The binder covers a broad, largely hydrophobic surface of β-strands, with neighbouring loops and helices, on the ATP-binding protein of an ABC transporter from Lactobacillaceae. All structures and binding effects described here come from computation, not measurement.

Target sequence: MGLTHFLNQRYGTLSGGQRRRVDITRALITDPDILFLDEPTTGLDLQTRLVIWNLLQKLQKEHGLTIFLTTHYLEEAENADQMYILENGKILVSGSATDIKQHYAPTKLVVTTNGHKLQTNYSEKQLTPQKFSFDSLNCSEVITLLHSNQEYIINFSYTPGSINDAFVKITGKELQ

Starting minibinder, 67 residues: GEAFVLAFYFNKKIFLKDEDGEFDEEKQEELYKELDEFFEENNIFKDPKSRKEFLKAVAEVIKELLQ

Structure prediction before any mutation:
């Protein structure tokens, strides 16, 4: 039994999701406790990334496997139990993905109106003459706001913040 | 600057503790060594001294998380 049995692979030069799945499966033959992956889905299309990701999550849950990964695809850290955002060799922030999103990427309501101002006691940010945003409203508060203003509303979106949103706020940068 | 993300998806089993539920220093040192080798083999920190300093910080946070 070893602490790690890892396929040491730079996935950025690989093609094909089937090859990537075979490589991950081969690493599991030694029955590791921890799987280390350096950029495991780089160079794959979205659908193939989802397949690889679902495989990794299944392995983590069913085989008692801890997964440590590096990534520039922030969605791969979206539900991490612990994550670290690094820049120039320094840890900028650490915590669970949930905690980081709560502090840096609150859920956002954006309401588009017919030009009428919204009647609300909630703190709003006006994006355009017709668009207003609200941070951190729960579902009940959103429903109340929308109901009270329904005559004026053309459209709305209620979007949970992402790790990417948090990353941009923390670093001031977008990953490529 | 170069930025990227390290992410951990833990199995809820306690793999850094001994049979009595105490942190096992030998297992923790193994994890630290494996992280160091992983970063070195994959060129995840160019300066070896800086790599070791950040590995110590990361390992300490992992230890606190798994208490």
């Amino acid at each position: 039994m070893g602490l790690t049995h890892f396929l040491n692979q730079r996935y950025g030069t690989l093609s094909g999701g089937q090859r990537r799945r075979v490589d991950i499966t081969r690493a599991l033959i030694t029955d590791p406790d921890i799987l280390f992956l350096d950029e495991p889905t780089t160079g794959l299309d979205l659908q193939t990334r989802l397949v690889i990701w679902n495989l990794l999550q299944k392995l983590q849950k069913e085989h008692g496997l801890t997964i440590f990964l590096t990534t520039h695809y922030l969605e791969e850290a979206e539900n991490a139990d612990q994550m670290y955002i690094l820049e120039n060799g320094k840890i900028l922030v650490s915590g669970s993905a949930t905690d980081i999103k709560q502090h840096y990427a609150p859920t956002k309501l954006v309401v588009t109106t017919n030009g009428h101002k919204l009647q609300t006691n909630y703190s709003e940010k006006q994006l355009t003459p017709q668009k207003f945003s609200f941070d951190s409203l729960n579902c009940s508060e959103v429903i109340t706001l929308l109901h009270s203003n329904q005559e004026y509303i053309i459209n709305f979106s209620y979007t949970p913040g992402s790790i990417n949103d948090a990353f941009v706020k923390i670093t001031g940068k977008e990953l490529q | 600057g170069e930025a990227f993300v390290l992410a951990f998806y833990f199995n809820k089993k306690i793999f850094l503790k001994d049979e009595d539920g105490e942190f096992d220093e030998e297992k923790q040192e193994e994890l630290y060594k494996e992280l160091d080798e992983f970063f070195e083999e994959n060129n995840i920190f160019k300066d070896p001294k800086s790599r070791k300093e950040f590995l110590k910080a990361v390992a300490e946070v992992i230890k606190e998380l798994l208490q």

Binder residues A3 to Y9 form a strand that runs between target strands, making backbone hydrogen bonds with target I67, L69 and T71 on one side and D81, Q82, Y84 and L86 on the other. The binder's first helix rests L35 and F38 against target F36 and F68, and its second helix lies over target Q82 and Y84. Each variant is built from and compared with the best design so far, called the working design.

The first variant combines L31Q and L65M. One would expect it to bind the target more weakly than the starting design. Binder L31, in the first helix, only grazes target I34 and F36, while binder L65, in the second, rests on target Q82. The variant cannot be placed reliably on the target, so its contacts are unknown. A polar glutamine may suit that hydrophobic patch poorly, but its effect cannot be separated from the methionine's. Both swaps are dropped.

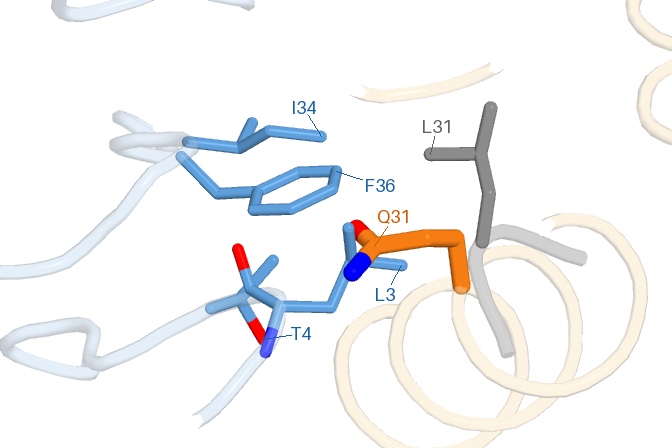
L31Q near target L3, T4, I34 and F36, with the variant laid onto the earlier pose, the old side chain in gray, the new one in orange and target residues in blue. Throughout, dashed lines are the polar contacts of just the one model drawn; the text goes by what most predictions agree on, which may be fewer bonds.

Next come F4L in the strand and N43I in the loop between the helices. The predicted affinity is compromised. Binder F4 lies against target H72 and L86, whereas binder N43 has no lasting contact. Again the variant has no dependable pose. Losing the aromatic ring beside the histidine is a plausible cost, though either swap could be responsible. The starting design stays.

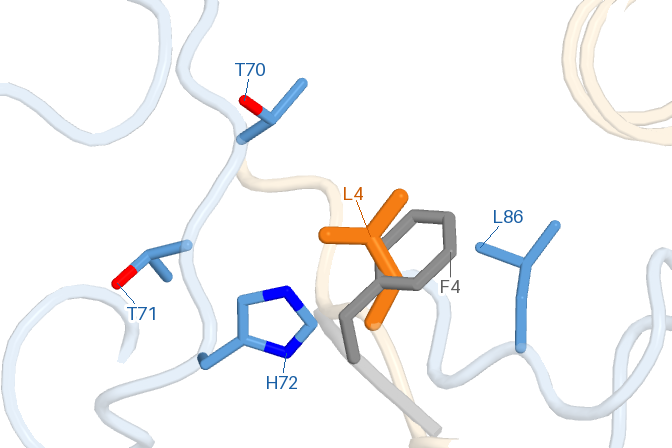
F4L beside target T70, T71, H72 and L86.

With Y9F installed at the end of the strand, the binder is predicted to be about equivalent. The tyrosine hydroxyl donates a hydrogen bond to the backbone of target E76. Phenylalanine gives that up, keeps the packing against target W53, Q60, N79 and A80, and adds packing against I67 and L69. At the other end of the strand, contacts with target E87 and N88 disappear. The extra nonpolar contact may offset these losses. The working design keeps Y9.

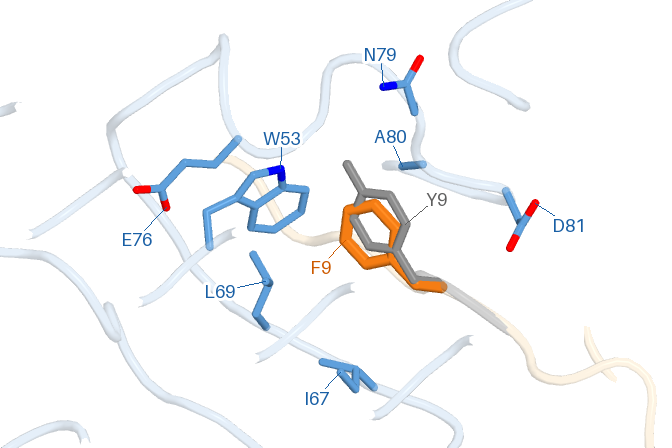
Y9F among target W53, I67, L69, E76, N79 and A80.

If V58F is introduced in the second helix, the computed verdict is improvement. Valine and phenylalanine both sit against target Y84, and the larger ring may cover that tyrosine more fully. The contacts do not establish this, since no new partner appears, binder E2 loses a hydrogen bond to target N88, and binder F45 leaves target G89. V58F enters the working design.

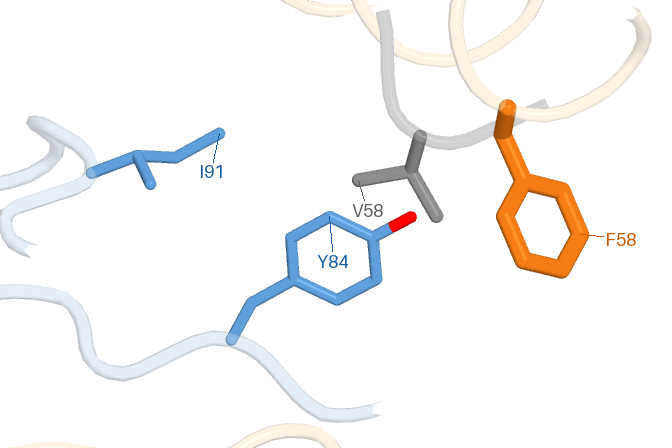
V58F next to target Y84 and I91.

A variant carries E2H, N11G and K13L, in the loops flanking the strand; modelled affinity is increased relative to the working design. Binder E2 only skims the target, but H2 lies against target H72, hydrogen-bonds to it, and bonds through its backbone to target N88. Position 11 exchanges packing against target G64 for a backbone hydrogen bond to target T66. Binder L13 also settles against T66, where the lysine had no stable partner.

Nearby, binder K12 gains a backbone bond with target G64 and binder F15 shifts from target T66 to D33, while binder F58 loses its contact with target Y84. Firmer anchoring at both ends of the strand is a reasonable reading, though no one swap can be credited. All three are kept.

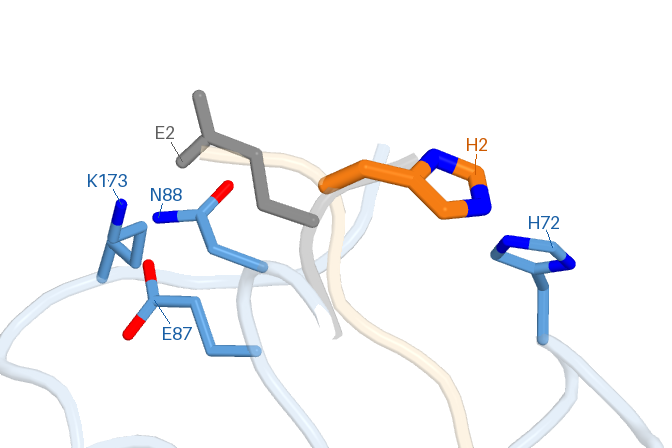
E2H with target H72, E87, N88 and K173.

F4R in the strand is paired with K46A in the loop between the helices. This variant would be expected to bind more tightly than the working design. Binder R4 keeps the backbone pairing with target L86 and trades the ring's packing for a salt bridge with target E39. Binder K46 had no stable contact, whereas A46 nestles against target G89 and K90 and forms a backbone bond with G89. Its neighbour D47 gains a salt bridge with target K90, although some contact with target M83, E87 and N88 is lost. Charge pairing and a closer approach of the loop may both contribute. Both swaps carry forward.

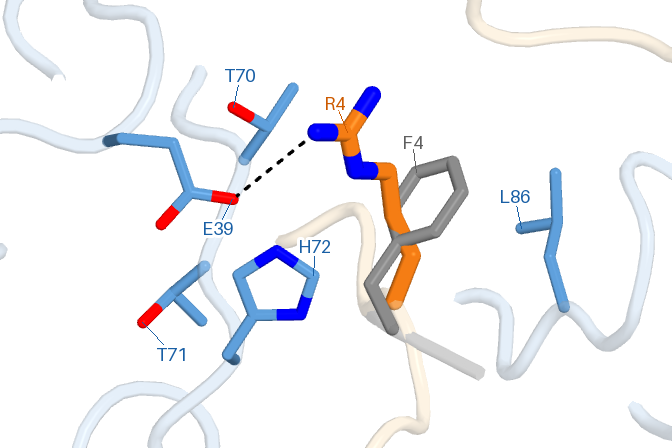
F4R with target E39, T70, T71, H72 and L86.

For V5N, in the middle of the strand, predicted affinity is severely compromised. Binder V5 touches target T71 and L74 and pairs its backbone with T71. Asparagine holds no stable contact, even through the backbone, and the bridge from binder D47 to target K90 also goes. Valine is hydrophobic and favors strands, while asparagine is polar and a poor strand former, so the swap probably undermines both packing and pairing. It is discarded.

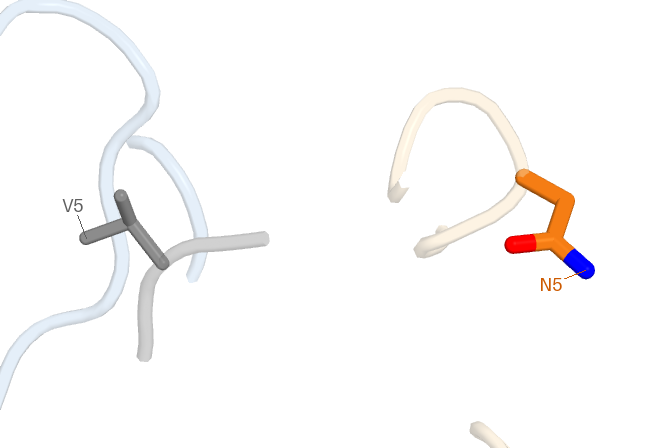
V5N, with the old binder laid onto the new pose and no target residue near enough to draw.

With F15L in the loop after the strand, the model gives a roughly equivalent binder. The phenylalanine contacts target F6 and D33, and the leucine contacts target D33 and I34. Elsewhere, binder Y9 picks up target L69 and binder V61 lets go of target Q82. This site appears to accept either hydrophobic side chain. The working design retains F15.

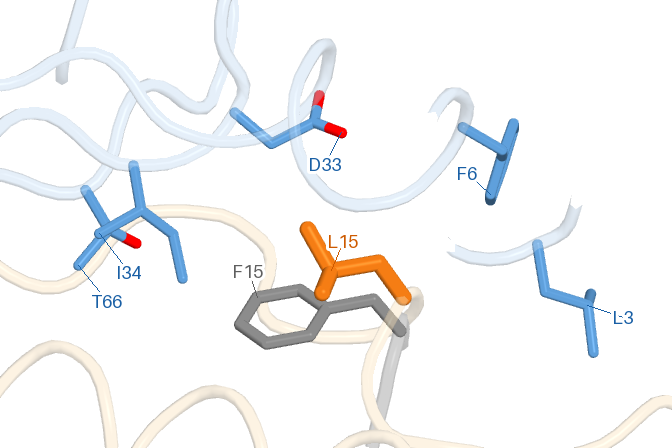
F15L near target L3, F6, D33, I34 and T66.

If L6I, I44V and F54Q are introduced together, the predicted verdict is major impairment. In the strand, binder L6 touches target F68, T70, Y84 and L86. Isoleucine, which branches closer to the backbone, loses F68 and T70. Binder loop residue 44 also leaves T70, moving to target L86. In the second helix, binder Q54 still touches target I91 but replaces aromatic packing against target Y84 with a hydrogen bond. Contacts with target D38, Q82 and K90 are lost elsewhere. Thinner hydrophobic cover over the target strands is a likely cause, with each swap's share unknown. None is kept.

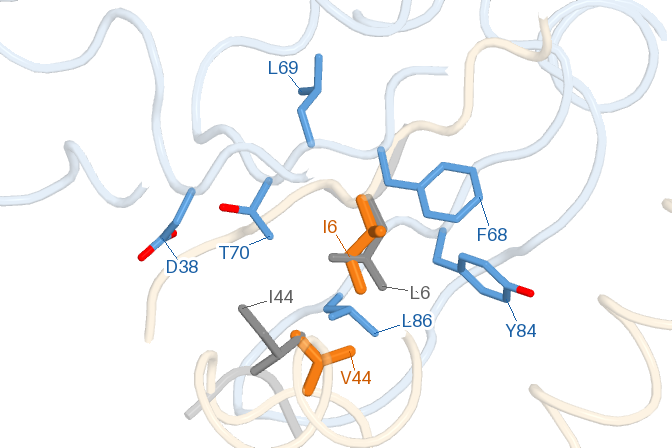
L6I and I44V with target D38, F68, T70, Y84 and L86.

Another variant carries R4N, E34I and F54I; computed affinity falls far below that of the working design. Binder N4 keeps the backbone bond with target L86 and leans against it, but the short, neutral side chain cannot form the salt bridge with target E39. The helix swaps keep their partners: target F6 and F36 for position 34, and target Y84 and I91 for position 54. Binder A3 loses its bond to target H72, and binder F45 loses target I91. The missing charge pair is the most visible explanation, although a poorer fit of either isoleucine could also matter. The working design is unchanged.

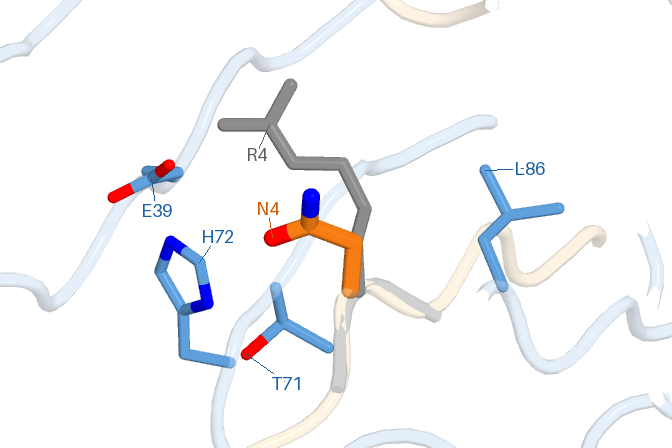
R4N beside target E39, T71, H72 and L86.

L35Y and S50H place a swap in each helix. One would expect much weaker binding from this variant. Binder Y35 meets target F36 and F68 just as the leucine does, and binder E34 gains target T4. Binder H50 presses against target K90, which the serine hardly reaches, and the adjacent binder loop loses both its backbone bond to target G89 and its salt bridge to K90. The histidine may displace that loop, or the tyrosine may be too large and polar for its aromatic surroundings. Neither is retained.

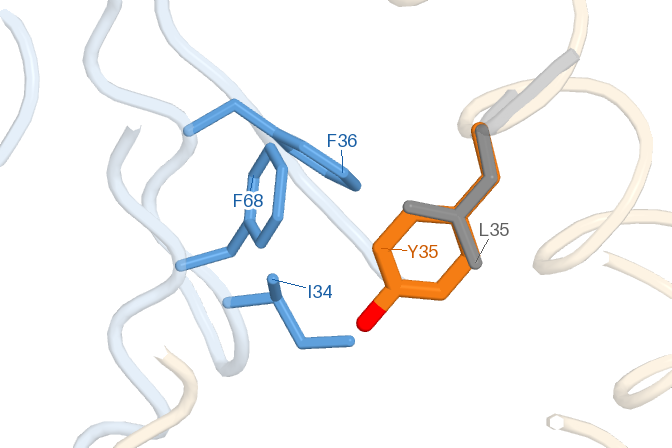
L35Y against target I34, F36 and F68.

For the loop swaps G11N and I44V, predicted affinity is essentially unaltered. The restored binder N11 keeps the backbone bond to target T66, touches target G64 and hydrogen-bonds to the backbone of target Q60, while binder K12 loses its bond with G64. Binder I44 rests on target T70, which the shorter valine only brushes. Unless the two effects cancel, glycine is not essential at position 11, and I44V alone is unlikely to explain the earlier large loss alongside L6I and F54Q. G11 and I44 stay.

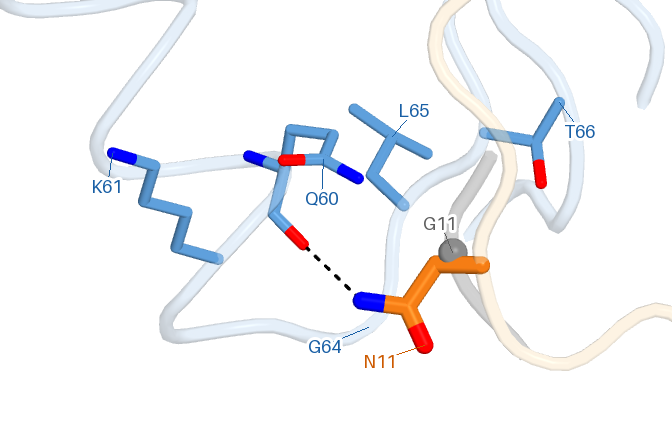
G11N near target Q60, K61, G64, L65 and T66.

With L6W installed in the strand, the binder is predicted to be far inferior. Tryptophan keeps the backbone bond with target Y84 and the packing against target T70, Y84 and L86, but loses F68. The first helix is affected too: binder F38 leaves target D38 and T70, and binder E34 leaves target F36. New contacts, from binder F39 to target F36 and binder A57 to target Y84, evidently do not compensate. The bulky indole probably crowds the space that strand and helix share. L6 stays.

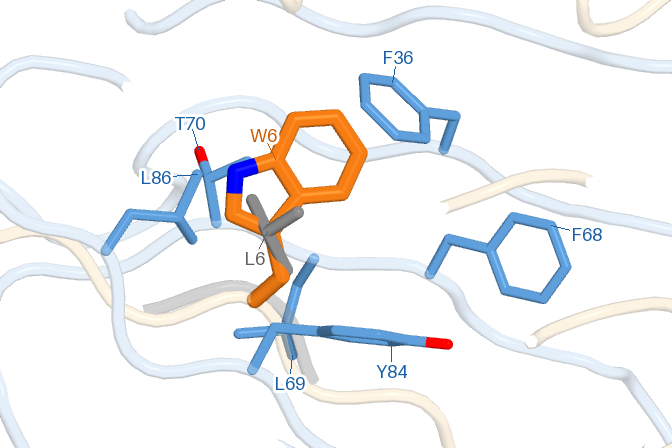
L6W among target F36, F68, T70, Y84 and L86.

If A3Y and V5F are introduced in the strand, the modelled verdict is improvement. Binder Y3 gives up the alanine's backbone bond to target H72, keeps target F167, reaches T171 and hydrogen-bonds to E87. Binder F5 preserves the valine's contacts and extends to target H72, Y73, I85, F167 and L175. Binder H2 also regains a bond to target N88. The rings seem to fill space that the smaller residues leave open, though neither is tested alone. The bridge from binder D47 to target K90 is lost here too, which suggests it is dispensable. Both swaps join the working design.

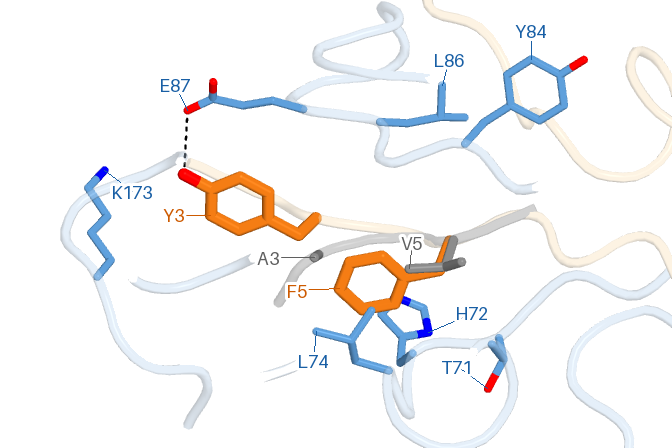
V5F and A3Y with target T71, H72, L74, E87 and K173.

A variant carries I14R in the loop after the strand; predicted affinity roughly matches that of the working design. Neither isoleucine nor arginine holds a lasting contact with the target, which probably explains why such a change in chemistry matters so little. The swap is not adopted.

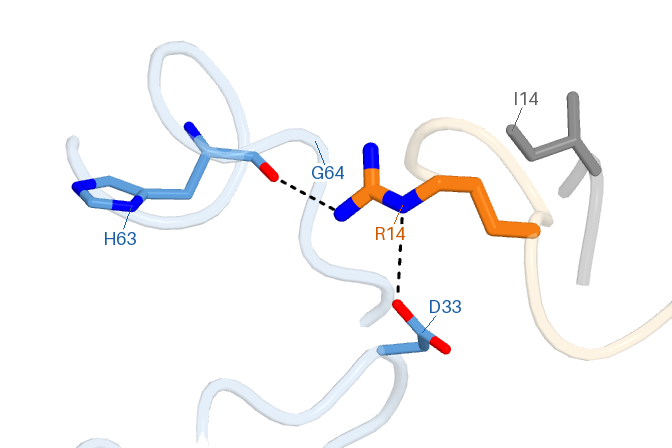
I14R near target D33, H63 and G64.

The best design overall carries E2H, A3Y, F4R, V5F, N11G, K13L, K46A and V58F. It is predicted to bind far better than the starting design, and its interface is modelled with confidence.

Final sequence: GHYRFLAFYFGKLIFLKDEDGEFDEEKQEELYKELDEFFEENNIFADPKSRKEFLKAFAEVIKELLQ

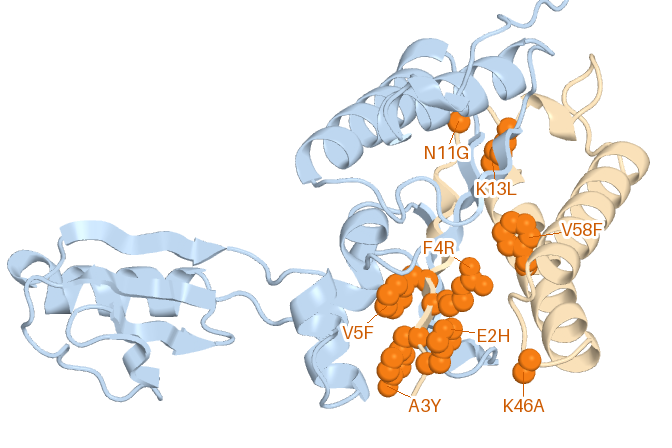
The whole final complex, with the target in pale blue, the binder in pale orange and side chains that differ from the start as orange spheres.

The predictions favor a binder whose strand, at positions 3 to 9, pairs with the target along both edges. They favor aromatic rings at positions 3 and 5, tested together, near target F167, and arginine at position 4, which in the final complex bridges to target D38 and E39. Position 6 does best with leucine among the residues tried, while position 9 accepts tyrosine or phenylalanine. Binder A7, F8, F10 and F38 also carry the interface, but are never varied.

Around the strand, the favored designs have histidine at position 2, leucine at 13, a small residue at 46 beside target G89, and hydrophobic L35, F54 and F58 over target F36, F68 and Y84. Of these, only F58 is supported by a single swap. Positions 14 and 15 tolerate the changes tried. The predictions argue most directly against polar asparagine at position 5 and bulky tryptophan at 6. From combined swaps, and so less certainly, they also argue against removing the charge at 4, replacing the ring at 54, or placing larger polar rings at 35 and 50.